Mutating an antibody Fv against a Bifidobacterium DUF3168 domain-containing protein

The target sequence: MSRVAELTEQLTERITEAGHGLILQVTTDPSLVKPSPGKVSLVIMPPYIAWDGWELEPNVTFKILAVAGTANTNTRGYDLILEAMDIMHQADVNMATATPVGFDLAGAGTLAAYEITLNPM

The starting Fv: VH: QVQLVQSGAEVKKPGASVKVSCKASGYTFTDDYMHWVRQAPGQGLEWMGYIEPEEGETSYHQNFKDRVTMTRDTSISTAYMELSRLRSDDTAVYYCARRPISGGSKTSFDIWGQGTTVTVSS VL: DIVMSQSPSSLSASVGDRVTITCKSSQSLYNKYTEKNDLAWYQQKPGKSPKLLIYWASTRASGVPDRFSGSGSGTDFTLTISSLQPEDFATYYCQQLGGLPTFGQGTKLEIK

Predicted complex (target, then binder):
């Protein structure tokens, strides 16, 4: 349990430092997403945990929801998230897959988003 | 104290326009969405649209999108709703309502203006 | 638009009665990321603006008495007033925020 907390903190720190100017927030609570035009919000979701053997430390697979502050009626919101992914890559966030999705911001419609799955840590 | 104070009652003729103001105080105006809702006499609540006040982005219900304009002036923390080409069935009380982004009531309209009565009669 | 079907349209009851009001939405209001239902309840008295009672289907807003409770998920939601007080005679609205907002048609609660 302390390892998952440490990894979450490390991810948060790396992304926050690298994402200055584009990445508005990094949170673990999706209800705290505050859209801002031209910015991206990241939600670190509870990780998938797998024990491959009784003697081994578990593999921790994080999923990050990246949400653009622009409505997803065009590609602009997704382009912002692609830019944020470049920043995450440069910050050594080891991404495995990214899937475009929508994020329903209650009462304000659907924002462009990606579900980003990290390689196991 | 968080409050929304709206402009006074208006009497208009068909074909005219009305512009209702909503002044916010007690919170950071640009943090939260501002919605507009109307209520015809004896009827229920009808959502009209919203404005995001930092950048001015709007979304309008299909029934109003050709006639409504929502704006704001961030220097005086005030939102505006203008409805044009008024008809008698636009007679209603018009409310502004805050949709908070952060805080405990975020999936709701937690603060409402007092309402502005607009009467459209020939 | 997500359609909200609210019932009953009107209701007569006495002080001390338990009252239930229902809302059904035309599609699910559950958000898989927040794990909340984007459904609110409002009270409106004549000549006044609406007042928030419940958000997230079941969370009471600050200052709302314990006799008000919300329940339900997905498409079916209920507002319950466990013991009516004289000040509770009003019109009640549900509201979905799963998409762009829409309201139920209202339930007028009158004194018997």
């Amino acid at each position: 349990m302390s390892r998952v907390a440490e990894l979450t903190e490390q991810l948060t720190e790396r992304i926050t430092e690298a994402g200055h100017g584009l990445i508005l927030q990094v949170t673990t609570d999706p209800s705290l997403v505050k859209p801002s035009p031209g910015k991206v919000s990241l939600v670190i979701m509870p990780p998938y945990i797998a024990w491959d053997g009784w003697e081994l430390e578990p593999n921790v697979t994080f999923k990050i929801l990246a949400v653009a502050g622009t409505a997803n009626t065009n590609t602009r919101g997704y382009d912002l998230i692609l830019e944020a992914m470049d920043i995450m890559h440069q910050a050594d966030v080891n991404m495995a897959t990214a899937t475009p999705v929508g994020f329903d911001l209650a009462g304000a419609g659907t924002l462009a988003a990606y579900e980003i799955t990290l390689n196991p840590m | 104290q968080v409050q929304l104070v709206q402009s006074g009652a208006e009497v208009k003729k068909p074909g005219a326009s009305v512009k209702v103001s909503c002044k916010a105080s007690g919170y950071t105006f640009t943090d939260d969405y501002m919605h507009w809702v109307r209520q015809a006499p004896g009827q229920g609540l009808e959502w009209m649209g919203y404005i995001e006040p930092e950048e001015g982005e709007t979304s309008y219900h299909q029934n109003f999108k050709d006639r409504v304009t929502m704006t704001r002036d961030t220097s005086i923390s005030t939102a505006y709703m203008e409805l044009s080409r008024l008809r008698s069935d636009d007679t209603a009380v018009y409310y502004c309502a805050r949709r908070p982004i952060s805080g405990g009531s975020k999936t709701s309209f937690d603060i409402w203006g007092q309402g502005t009565t607009v009467t459209v009669s020939s | 638009d997500i359609v909200m079907s609210q019932s009953p349209s009107s209701l007569s009851a006495s002080v001390g009665d338990r009252v239930t009001i229902t809302c059904k939405s035309s599609q699910s209001l559950y958000n898989k990321y927040t794990e909340k239902n984007d459904l609110a309840w409002y009270q409106q008295k004549p000549g006044k603006s609406p007042k928030l009672l419940i958000y997230w289907a079941s969370t009471r807003a600050s200052g709302v008495p314990d006799r008000f409770s919300g329940s339900g998920s997905g498409t079916d939601f209920t507002l319950t007033i466990s013991s009516l007080q004289p000040e509770d005679f009003a019109t009640y609205y549900c509201q979905q925020l799963g998409g762009l907002p829409t309201f139920g048609q209202g339930t007028k609660l009158e004194i018997k």

The site had two main parts. One was the target's P30 to P37 stretch, a short helix running into a loop. The other was the V101 to L105 strand and the small residues after it, A106, G107 and A108, with L65 and E115 nearby. Binder residues carry H: or L: for the heavy or light chain, target residues have no prefix, and numbering is sequential along each chain. All structures and binding effects here were computed, not measured.

The first variant was H:I101E/L:N31F. H:I101 in CDR-H3 lay against K34 and P35, and L:N31 in CDR-L1 hydrogen-bonded to the D104 backbone. The predicted outcome was a large loss of binding, with no reliable pose. Burying a charge or removing that hydrogen bond could each have been costly.

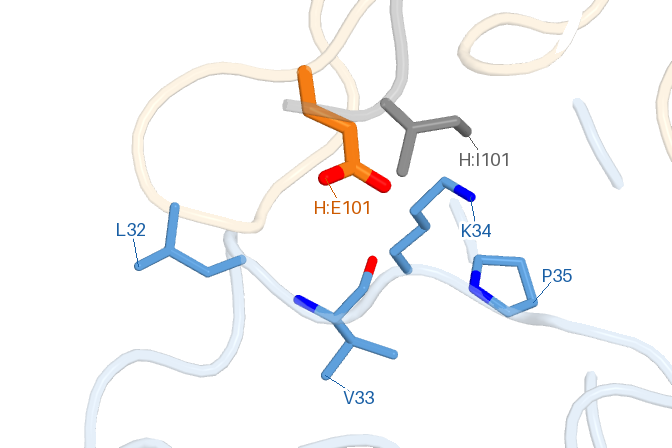
H:I101E laid onto the parent pose near L32 to P35, with the old side chain gray, the new one orange and target residues blue. These views use one predicted model apiece and draw its polar contacts as dashes; the text counts only contacts that most of the models share.

Let's talk about H:K106P/L:L100P. The CDR-H3 lysine had hydrogen-bonded to S31, and the CDR-L3 leucine had rested on A108. The pair was predicted to hurt binding badly. No dependable structure emerged, but prolines may have distorted these loops as well as removing useful side chains.

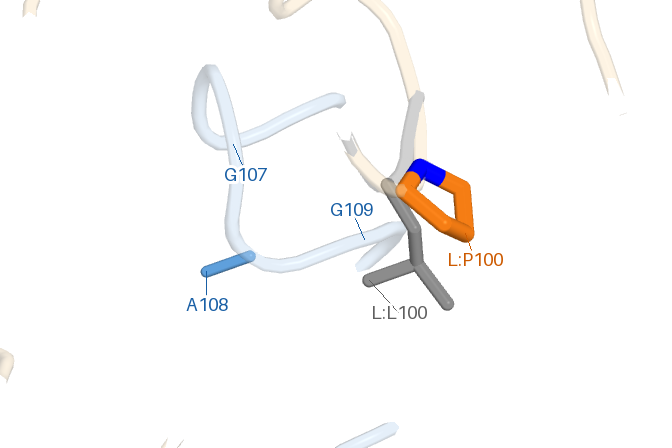
L:L100P laid onto the parent pose beside G107, A108 and G109.

H:I101Q/L:Y33M replaced the isoleucine on K34 and P35 and a CDR-L1 tyrosine that covered L65, F103 and E115, hydrogen-bonding to the last. Modelled binding dropped steeply, leaving the pose uncertain. Methionine has neither the ring nor the hydroxyl, a plausible cause, though the polar glutamine may have contributed.

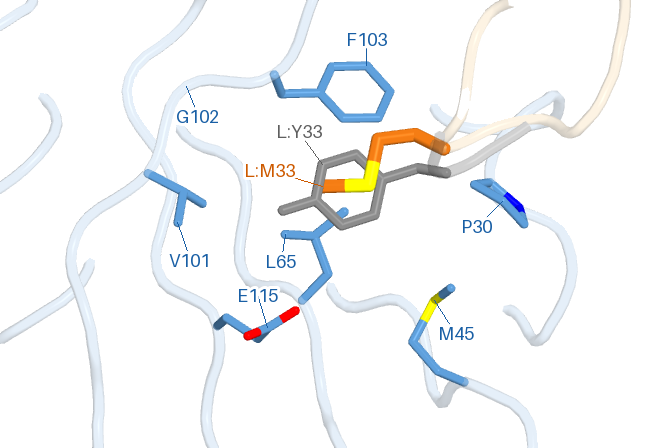
L:Y33M among target residues including L65, F103 and E115.

In H:R99Q/L:G98Y, the original CDR-H3 arginine contacted A106 and bonded to its backbone, while the CDR-L3 glycine only grazed D104. The model returned severely impaired binding and no trustworthy complex. Glutamine may have been a poor partner for A106, or tyrosine too bulky for the glycine's place.

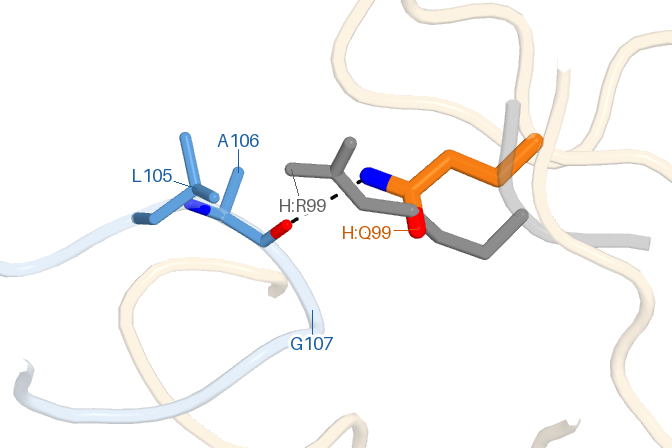
H:R99Q beside L105, A106 and G107.

Next came H:Y50F/L:D38N. H:Y50 in CDR-H2 sat on A108 and hydrogen-bonded to its backbone, and L:D38 in CDR-L1 touched A106. The computed result was a large loss of binding. Both mutations were conservative, and without a credible pose the contacts could not explain so big an effect.

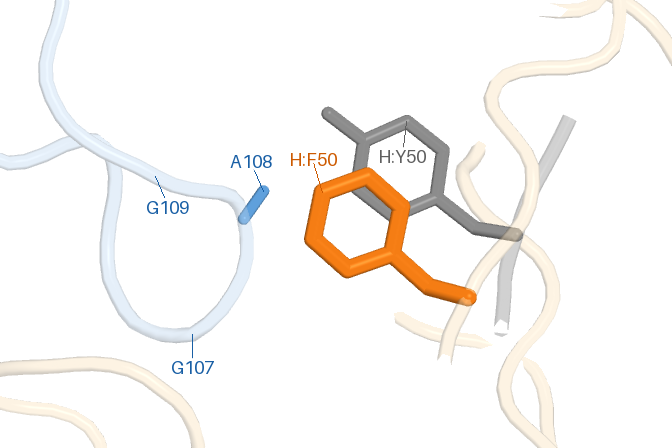
H:Y50F next to G107, A108 and G109.

Consider H:K106S/L:T34N, which changed the lysine bonded to S31 and a CDR-L1 threonine lying against P30 and S31. It hurt predicted binding severely, and the Fv could not be placed with confidence. Both mutations faced the short helix, so the fit there may have suffered.

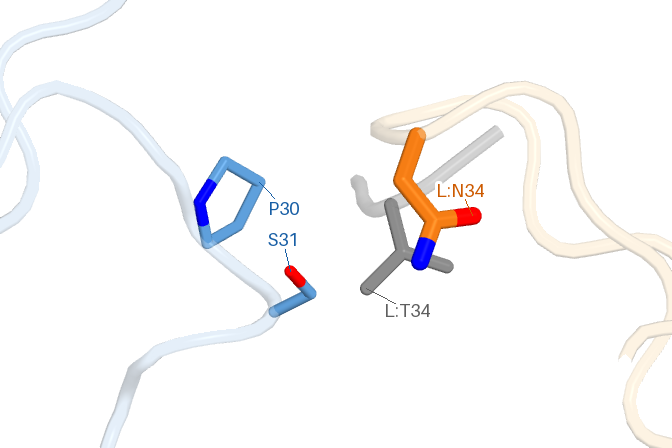
L:T34N laid onto the parent pose by P30 and S31.

L:N31Y/L:L97Y altered the asparagine bonded to D104 and a CDR-L3 leucine that nestled against A106 and G107, pairing backbone to backbone with G107. Expected binding fell sharply, with no clear pose. A larger side chain at L:97 may have pushed those backbones apart, although the L:31 mutation could also have mattered.

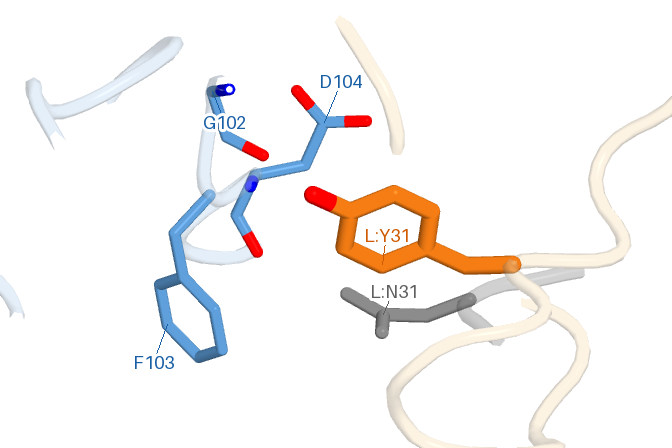
L:N31Y laid onto the parent pose near G102, F103 and D104.

L:N31K/L:L97W changed the same partners of D104 and of A106 and G107. The model gave greatly impaired binding and no settled arrangement. Crowding by tryptophan would fit, as would a long lysine failing to reproduce the asparagine's hydrogen bond.

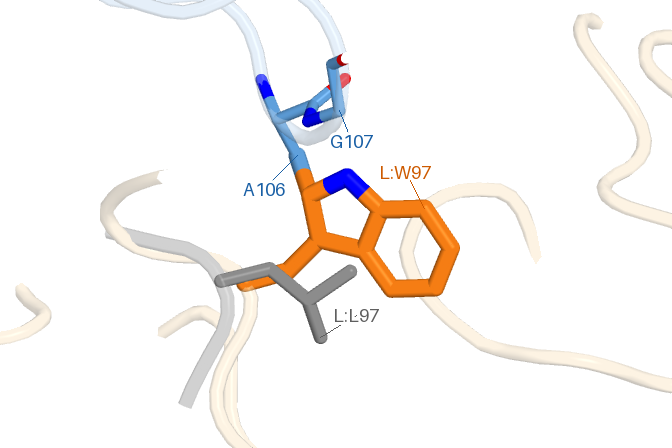
L:L97W with A106 and G107.

H:E54H/L:L97Y changed that leucine on A106 and G107 along with a CDR-H2 glutamate that brushed K34 and S36. The predicted outcome was a heavy loss of binding, again without a usable pose. An aromatic at L:97 had now fared badly with different partners, which suggested limited room, though it was never tested alone.

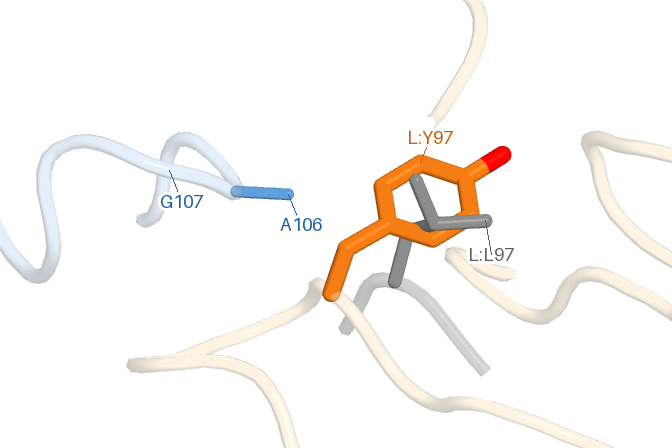
L:L97Y with A106 and G107.

Take L:K32H/L:G99S. The CDR-L1 lysine had formed a salt bridge with E115, and the CDR-L3 glycine had scarcely reached G107. This variant was predicted to hurt binding. L:H32 made no lasting contact, while L:S99 gained a backbone hydrogen bond with G107 and the H:T58 backbone bonded to N72. Those additions apparently did not make up for the salt bridge.

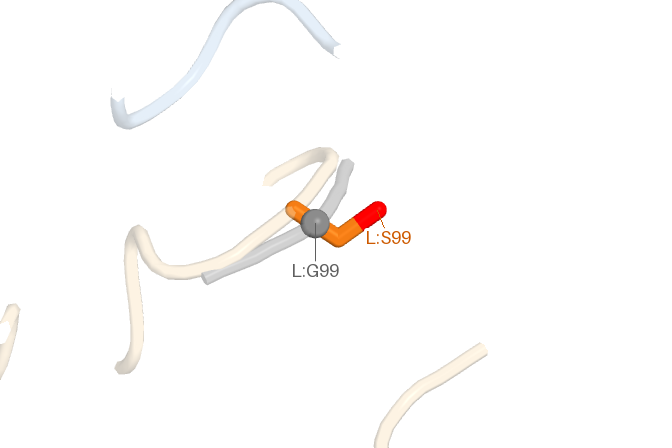
L:G99S, with no target residue close enough to be drawn.

L:Y33T/L:T34I replaced the tyrosine on L65, F103 and E115 and the threonine on P30 and S31. Computed binding dropped a long way, and no pose was convincing. As with methionine earlier, losing the L:Y33 ring and hydroxyl seemed a likely contributor.

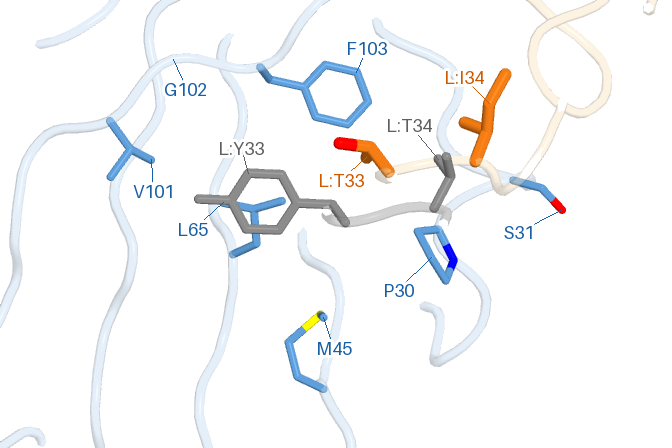
L:Y33T/L:T34I near target residues including P30, S31, L65 and F103.

H:Y33V/H:R99I changed a CDR-H1 tyrosine touching P35, L105 and A108 and the arginine bonded to A106. The model showed essentially unaltered binding, so the starting Fv remained the parent sequence. Valine kept only P35, isoleucine skimmed A106 and G107, and L:D38 left A106. New contacts from H:H35 to G107 and H:E57 to P37 may have compensated. The arginine was evidently replaceable.

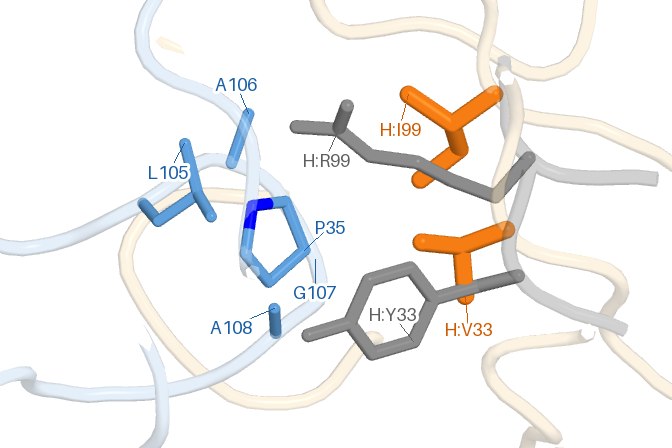
H:Y33V/H:R99I with P35 and L105 to A108.

H:Y33F/L:G98I changed that tyrosine on P35, L105 and A108 and the glycine at the edge of D104. The predicted outcome was a gain in binding, and this became the parent sequence. H:F33 held P35 and A108, and L:I98 now pressed against D104. Elsewhere H:E57 reached T70, H:I101 reached L32 and H:K106 formed a salt bridge with D29, while H:Y50 lost its hydrogen bond and L:D38 its A106 contact. Isoleucine may have filled spare space, but neither mutation could be credited alone.

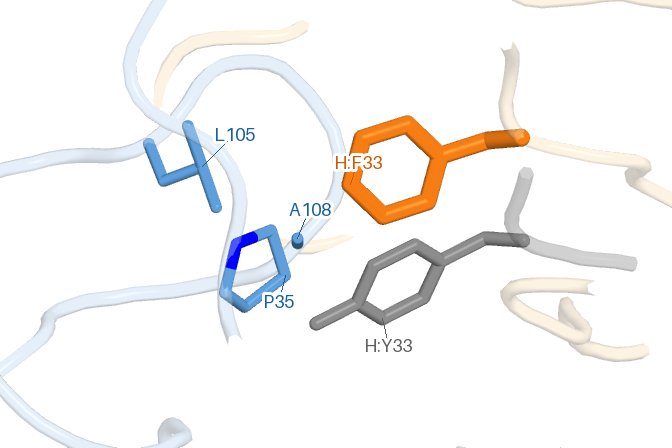
H:Y33F with P35, L105 and A108.

Now for H:R99L/H:I101Y. In this parent the arginine still bonded to the A106 backbone, and the isoleucine touched L32 and K34. The pair helped predicted binding and was carried forward. H:L99 settled on G107, while H:Y101 spanned K34, P35 and L105 and took over hydrogen bonding to the A106 backbone. L:W56 regained contact with S31, though the salt bridges from H:E54 to K34 and H:K106 to D29 went, as did the H:E57 contact with T70. Tyrosine probably tied the two parts of the site together, offering a broad ring that glutamate and glutamine lacked.

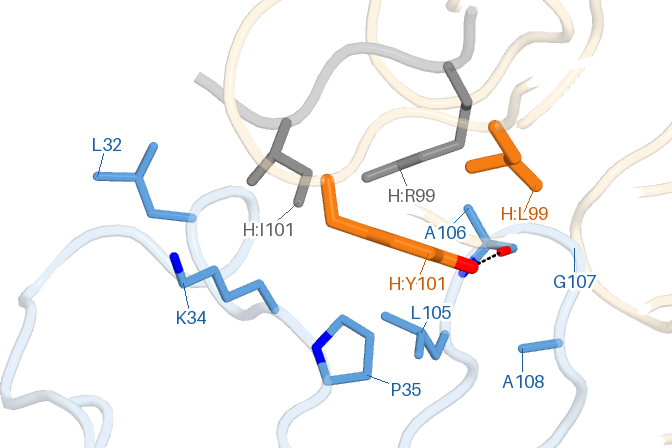
H:R99L/H:I101Y among target residues including K34, P35, L105, A106 and G107.

L:Y33W/L:I98Y enlarged the tyrosine on L65, F103 and E115 and the isoleucine on D104. Modelled binding dropped, and the parent sequence stayed. Tryptophan kept the packing and added V101, but bonded to the G102 backbone instead of E115. L:Y98 touched and hydrogen-bonded to D104. Meanwhile L:T34 lost its packing against P30, and L:L97 against G107. The larger rings may have displaced their neighbours, or the bond to E115 may have been worth more than its replacement.

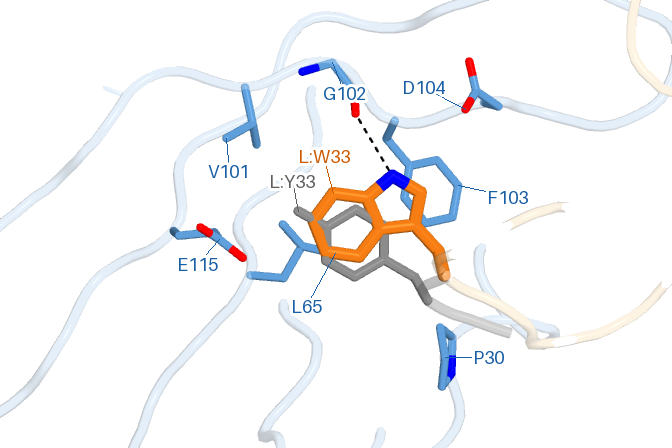
L:Y33W among target residues including L65, V101, G102, F103 and E115.

H:E55D/L:N31H changed a CDR-H2 glutamate resting on P37 and the asparagine bonded to the D104 backbone. The model reported improved binding, and both mutations were kept. H:D55 stayed on P37, and L:H31 preserved the hydrogen bond while adding packing against F103 and D104. H:F33 also reached L105, H:L99 reached A106, and H:E54 bonded to S36. Histidine plausibly suited the spot by combining a compact ring with a well-placed polar group, unlike phenylalanine, tyrosine or lysine, though none of these was tested alone.

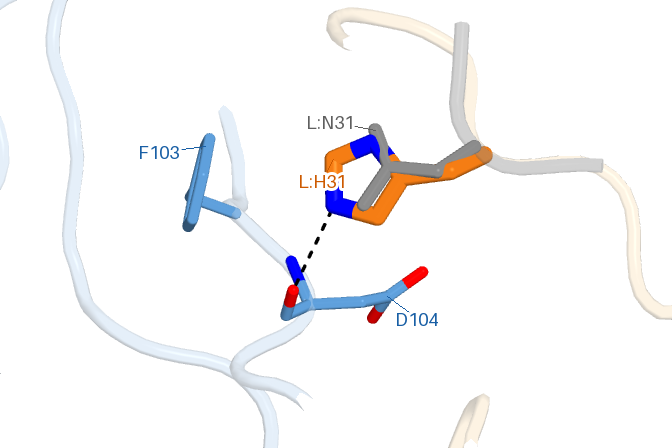
L:N31H beside F103 and D104.

That variant was the best overall, carrying H:Y33F/H:E55D/H:R99L/H:I101Y/L:N31H/L:G98I. Its predicted binding was far better than the starting Fv's, and its interface was modelled with confidence.

The final sequence: VH: QVQLVQSGAEVKKPGASVKVSCKASGYTFTDDFMHWVRQAPGQGLEWMGYIEPEDGETSYHQNFKDRVTMTRDTSISTAYMELSRLRSDDTAVYYCARLPYSGGSKTSFDIWGQGTTVTVSS VL: DIVMSQSPSSLSASVGDRVTITCKSSQSLYHKYTEKNDLAWYQQKPGKSPKLLIYWASTRASGVPDRFSGSGSGTDFTLTISSLQPEDFATYYCQQLIGLPTFGQGTKLEIK

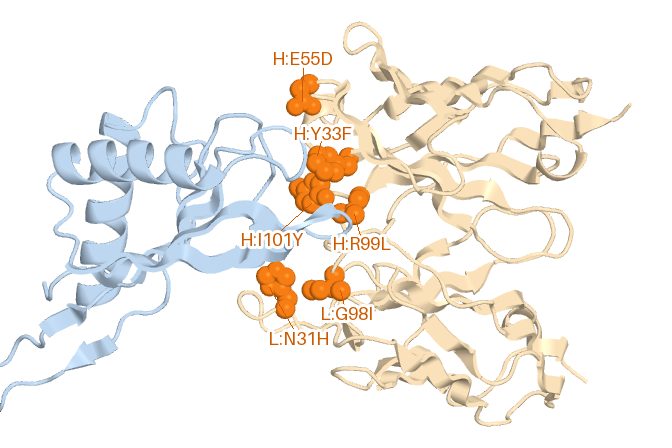
The whole final complex, with the target pale blue, the binder pale orange and side chains that differ from the start as orange spheres.

For this target, the predictions favored a close, mostly nonpolar fit around A106 to A108, supplied by H:Y50, H:L99, H:T107, L:L97, L:L100 and L:P101. They favored aromatics at H:33 and H:101 bridging P35 and L105, and hydrogen bonds to the target's backbone from H:Y101, L:H31 and the main chain of L:L97. Around F103 and E115, they preferred tyrosine at L:33 and a positive charge at L:32. At the edges, L:T34 and L:W56 covered the helix, while the acidic H:E52, H:E54 and H:D55 met T70, N72, S36 and P37.

The changes to avoid, by these predictions, were aromatics at L:97, tyrosine at L:98, glutamate or glutamine at H:101, prolines at H:106 and L:100, and replacing L:K32, L:Y33 or L:T34. Every variant carried paired mutations, so each of these single-position preferences is an inference.